Mutating a minibinder against a bacterial transposase domain

The binder covers a mostly helical surface of a bacterial Transposase InsH N-terminal domain-containing protein. Leucine, isoleucine and methionine side chains form a nonpolar stretch there, interspersed with amides and bordered by charged residues.

The target sequence is: MYRTEDKTQLSFEDFYLPFGGKLNPNNRWVQLADLIPWEDLEAEYASQFAIESGQGAPAIRFRTALGALIIKEKLGITDEETVEQIRETPYLQYLIGMQGYQDETPFDPSMMVHFRKRISMDMITHANELIIAEERKKKLKMIRKLKKKKILR

The starting design, a minibinder of 74 residues, is: KKMDGLSKKERKEFIKRLEVKHELLLKGNVQLIKFVHDKKNAGGKGDPKKDEARFKRIRAFINAVVQATKELLA

The binder's first helix supplies most of the contacts and its second helix adds the rest. Every structure and binding outcome here is a computed prediction, and none comes from an assay. Each step mutates the working design, the best so far, and is compared with it. Mutations carry forward only when the variant scores above that design.

Step 1 is L32Y. Binder L32, on the first helix, rests against target N128, I131 and I132. The variant scores far below the working design. It has no reliable predicted placement on the target, possibly because tyrosine is too bulky for the site.

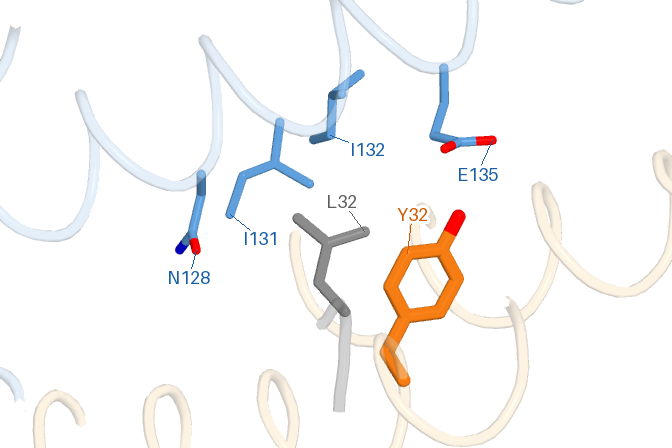
L32Y is overlaid on the earlier pose near target N128, I131, I132 and E135, with the old side chain gray, the new one orange and target residues blue. Only one of the repeated predictions is pictured each time, with dashes for its possible hydrogen bonds; the text goes by what most predictions agree on, which may be fewer bonds.

Step 2, L32F, replaces the same leucine with a ring that lacks tyrosine's hydroxyl. This too scores far below the working design, and its placement is uncertain. Since both rings fare badly, size or shape is a likelier cause than the hydroxyl.

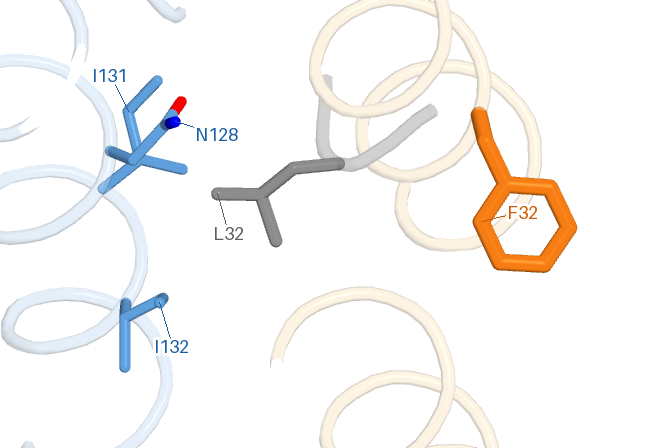
L32F is overlaid on the earlier pose beside target N128, I131 and I132.

In step 3, L25Q changes a first-helix leucine that lies against target M121 and I124. The result scores far below the working design, with no dependable binding arrangement. A polar amide probably covers these nonpolar side chains less well than leucine does.

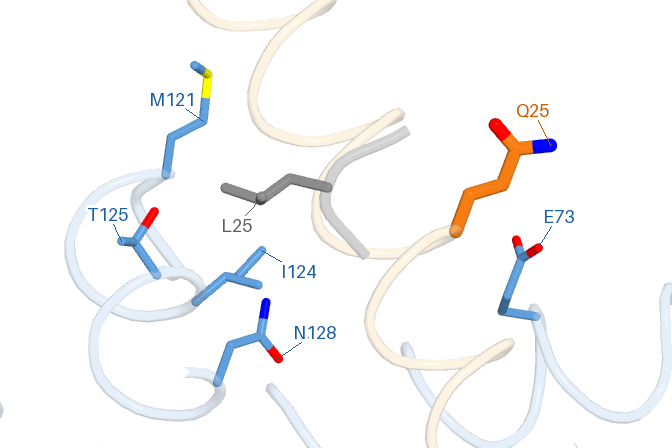
L25Q is superimposed on the earlier pose near target M121, I124 and T125.

Step 4 makes H37I, further along the first helix, where the histidine touches target Q31 and hydrogen-bonds to it. The variant scores far above the working design and takes its place. Binder I37 gives up the hydrogen bond but stays against target Q31 and also reaches target L32. Burying a branched hydrocarbon against that leucine appears to be worth more than the polar bond.

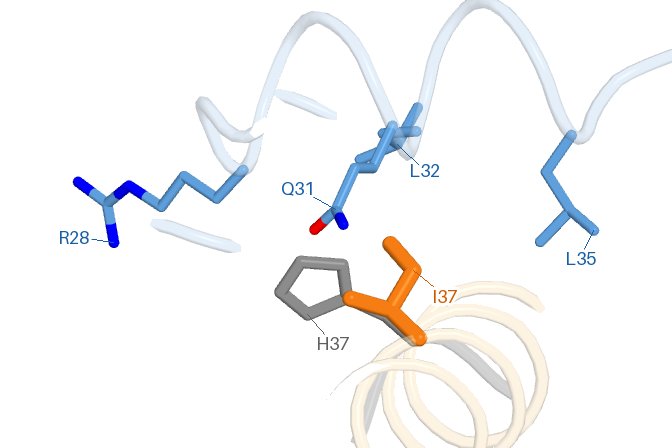
H37I is shown with target R28, Q31, L32 and L35.

Step 5 is H22L/L26F, both on the first helix. Binder H22 hydrogen-bonds to the backbone of target R116 and I119 and touches R116, M121 and I124, while binder L26 meets target L69, E73 and I124. Together the mutations score far below the working design, and the binder cannot be placed with confidence. Leucine cannot make the histidine's hydrogen bonds and phenylalanine may crowd its neighbors, so either could be responsible.

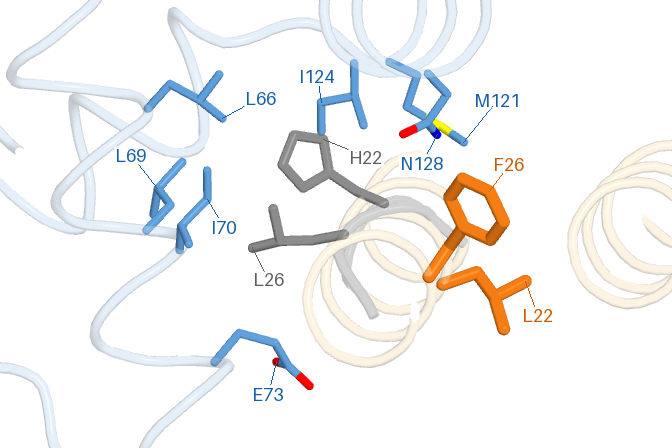
H22L/L26F is overlaid on the earlier pose near target L69, E73, M121 and I124.

Step 6 combines I33V/I37R. On the first helix, binder I33 contacts target L32, L35 and I36, and binder I37 contacts target Q31 and L32. The pair scores far below the working design and yields no trustworthy complex. Shortening one side chain and charging the other plausibly spoils this nonpolar cluster, though the effects cannot be separated.

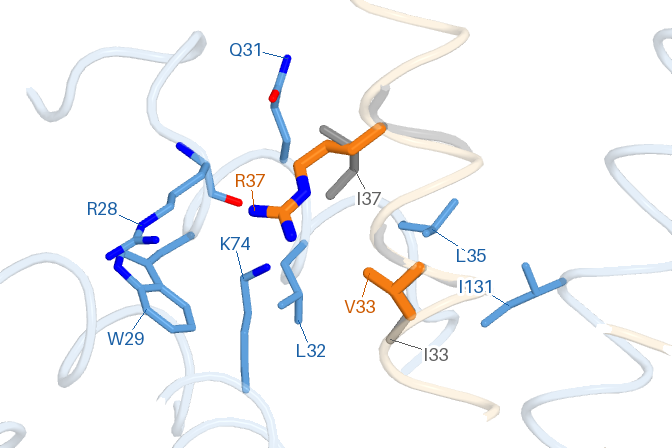
I33V/I37R is laid over the earlier pose near target Q31, L32 and L35.

Step 7, N29H/I62M, changes residues facing target N128. Binder N29 hydrogen-bonds to it from the first helix, and binder I62 grazes it from the second. The variant scores far below the working design. Yet H29 keeps the bond and lies against target I70, I124 and N128, and M62 also settles against N128. These contacts do not explain the drop.

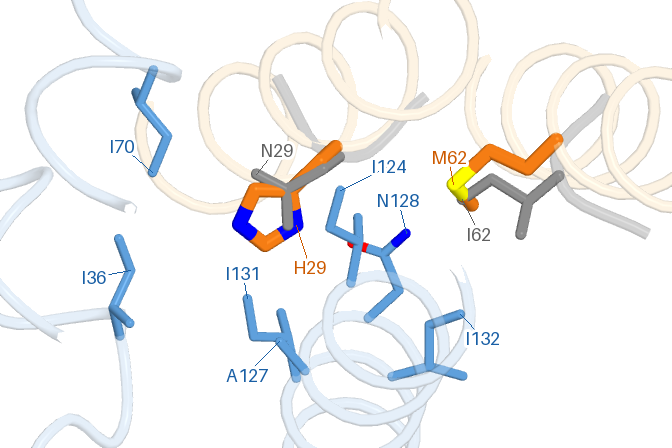
N29H/I62M is shown with target residues including I70, I124 and N128.

Step 8 is E23L/V66A. Binder E23, on the first helix, sits near the like charge of target E73, and binder V66, on the second, brushes target T125. This combination scores far below the working design. The new residues only skim those same neighbors, and binder K21 loses its contact with target M121. Any relief of repulsion seems to be outweighed, but the cause is unclear.

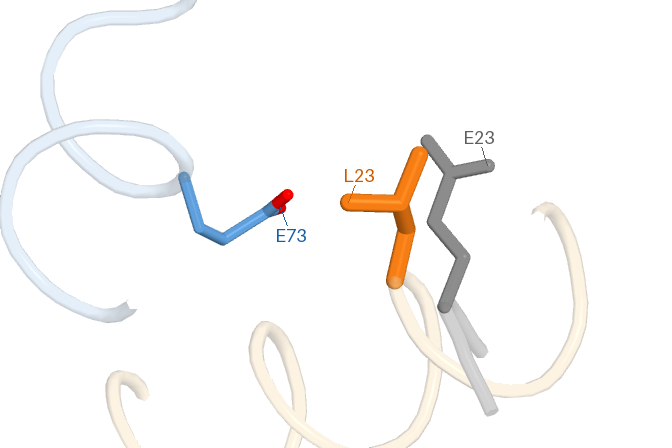
E23L is shown beside target E73.

In step 9, L26K alters the binder leucine that meets target L69, E73 and I124. Lysine scores far below leucine here, leaving the binding arrangement unresolved. It might in principle pair with E73, but placing a charge among the nonpolar neighbors probably costs more.

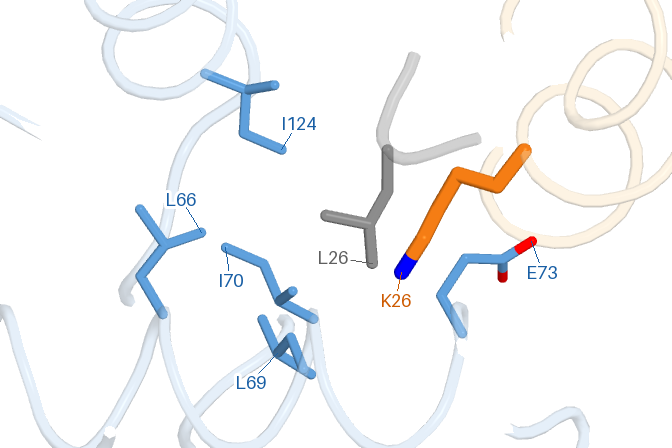
L26K is superimposed on the earlier pose near target L69, I70, E73 and I124.

Step 10, K39A, trims a first-helix lysine that forms a salt bridge with target E135. The variant scores far below the working design and has no reliable placement. Alanine cannot form the bridge, which suggests that this charge pair helps position the binder.

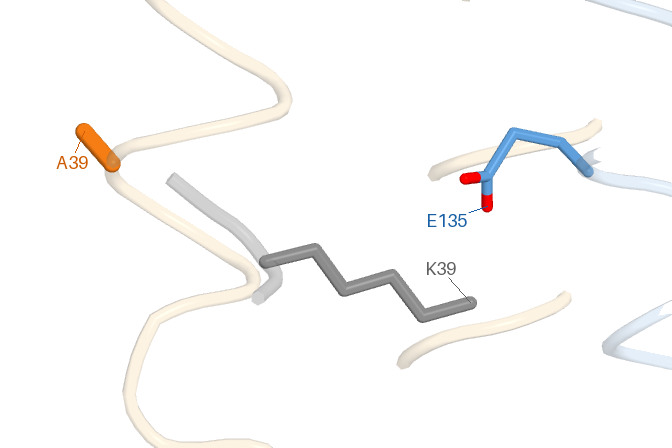
K39A is overlaid on the earlier pose beside target E135.

Step 11 introduces V36N where the first-helix valine touches target L35 and E135. It scores far below the working design, and no convincing complex emerges. Asparagine is more polar than valine and likely a poorer partner for target L35.

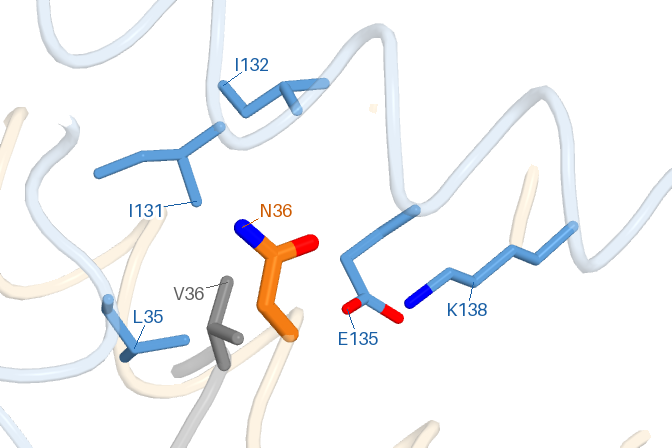
V36N is shown with target L35, I131, I132 and E135.

Step 12 is R59I, on the second helix. Binder R59 leans on target I132 and lies close to the positive charge of target R136. The mutation scores above the working design and is carried forward alongside H37I. Binder I59 retains the I132 contact, although binder V36 no longer touches target E135. The gain probably comes from removing repulsion while preserving nonpolar packing.

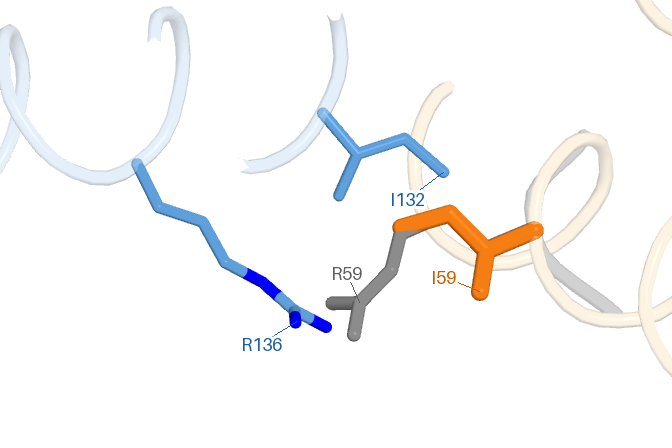
R59I is shown with target I132 and R136.

In step 13, T69L changes a second-helix threonine that rests on target M121. The variant scores far below the working design, and its position on the target is uncertain. Leucine ordinarily suits a methionine neighbor, so the difficulty may be its size or the loss of the hydroxyl.

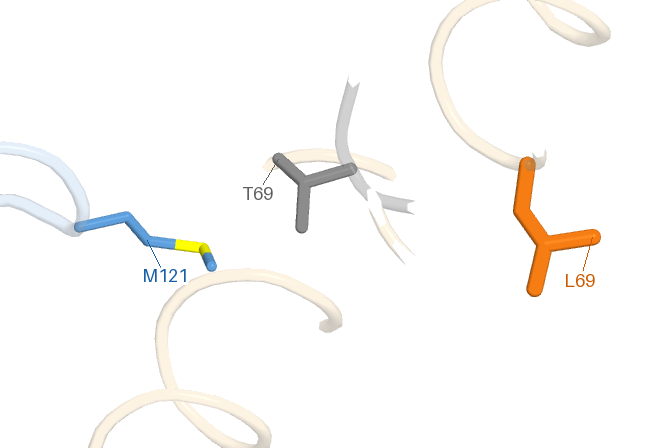
T69L is laid over the earlier pose next to target M121.

Step 14 makes K1S/K34D. Neither binder K1, in the terminal loop, nor binder K34, on the first helix, has a consistent contact with the target. Scoring above the working design, this variant replaces it. Binder D34 forms a salt bridge with target K74, while S1 still has no steady partner. Elsewhere, binder L26 and I33 gain contact with target I124 and I70 respectively, and binder K21 parts from target M121. Exchanging a positive charge near K74 for a compatible partner is the likely benefit, although K34D is not tested alone.

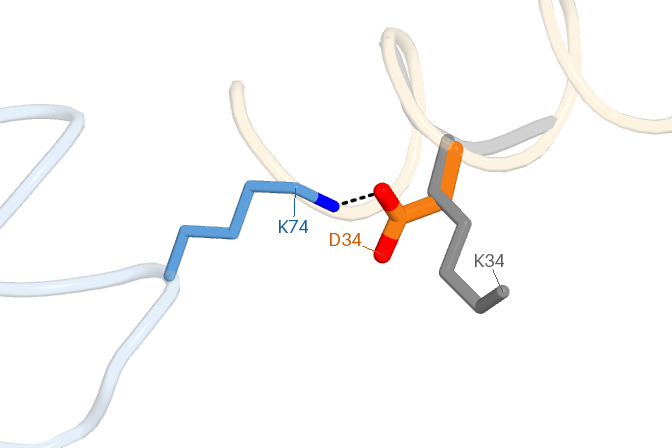
K34D is shown with target K74.

Step 15, L25Y, returns to the binder leucine against target M121 and I124. Tyrosine scores far below it. The ring touches M121 but not I124, the binder shifts, and binder I33 loses target I36 and I70. Taken with L25Q, this suggests a site that needs both leucine's nonpolar character and its dimensions.

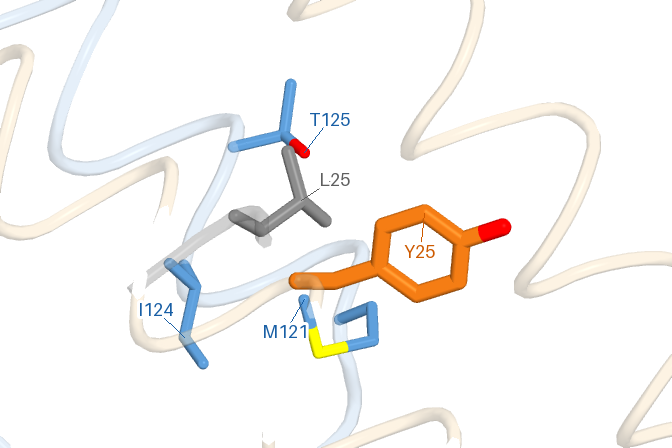
L25Y is shown with target M121, I124 and T125.

Step 16 is K27R/D34N, both on the first helix. Binder K27 lies against target E73 in a salt bridge, and binder D34 pairs with target K74. The variant scores about level with the working design and is not adopted. R27 preserves the E73 contacts, and N34 hydrogen-bonds to K74. A neutral polar group thus seems adequate at position 34, at least in the company of R27.

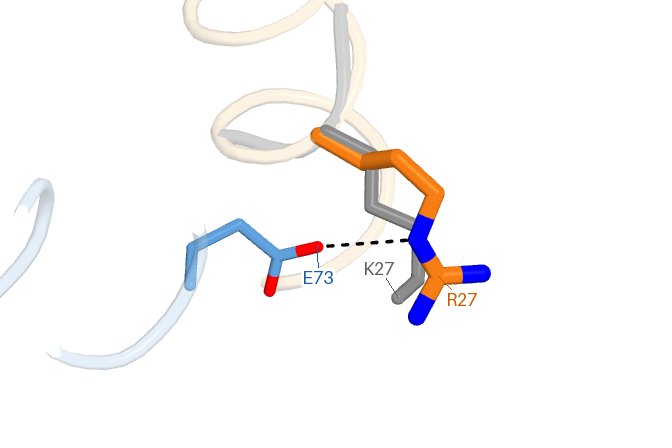
K27R is shown beside target E73.

Step 17, K56E, reverses the charge of a second-helix residue with no persistent target contact. It scores about the same as the working design, which is retained. Binder E56 finds no steady partner either, consistent with a position that contributes little to the interface.

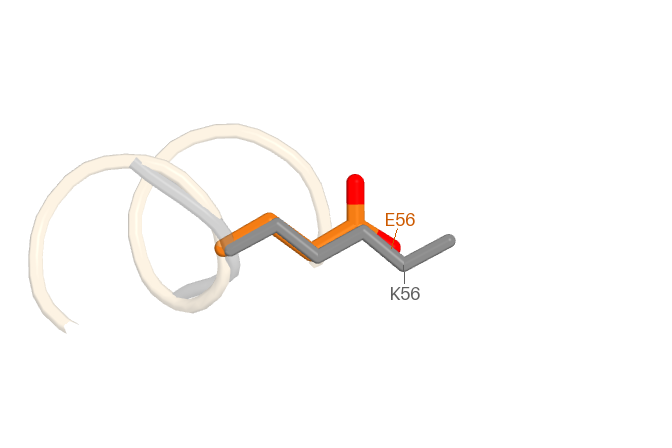
K56E is shown with no target residue near enough to draw.

The best design overall carries K1S/K34D/H37I/R59I. It scores far above the starting design, and its interface is predicted with confidence.

Its sequence is: SKMDGLSKKERKEFIKRLEVKHELLLKGNVQLIDFVIDKKNAGGKGDPKKDEARFKRIIAFINAVVQATKELLA

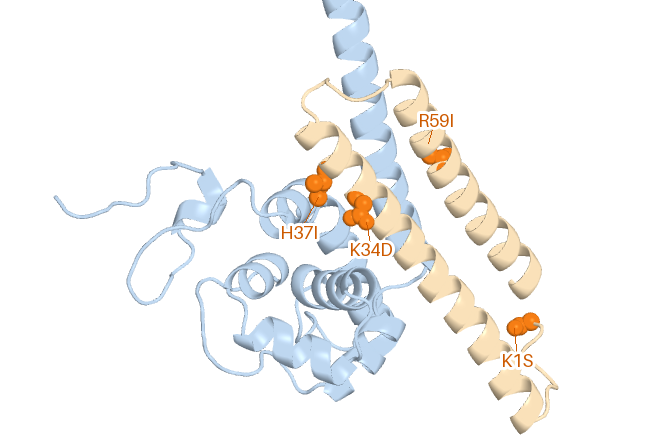
The whole final complex shows the target in pale blue, the binder in pale orange and the mutated side chains as orange spheres.

Against this target, the predictions favor a first helix with a closely fitted aliphatic face. Binder L25 and L26 cover the region around target I124, binder L32 meets target I131 and I132, and binder I33, V36 and I37 cover the patch around target L32 and L35. On the second helix, they favor isoleucine over arginine at position 59, near target I132 and R136, and threonine over leucine at position 69.

Among polar contacts, the predictions favor lysine at binder position 39, opposite target E135. The best-scoring variants also have a positive residue at 27 for target E73 and aspartate or asparagine at 34 for target K74. They retain the hydrogen bonds of binder H22 and N29, though the evidence for these last four positions comes only from paired mutations. The predictions disfavor aromatic rings at binder position 32, tyrosine at 25, polar or charged replacements at 25, 26 and 36, and removal of the lysine at 39.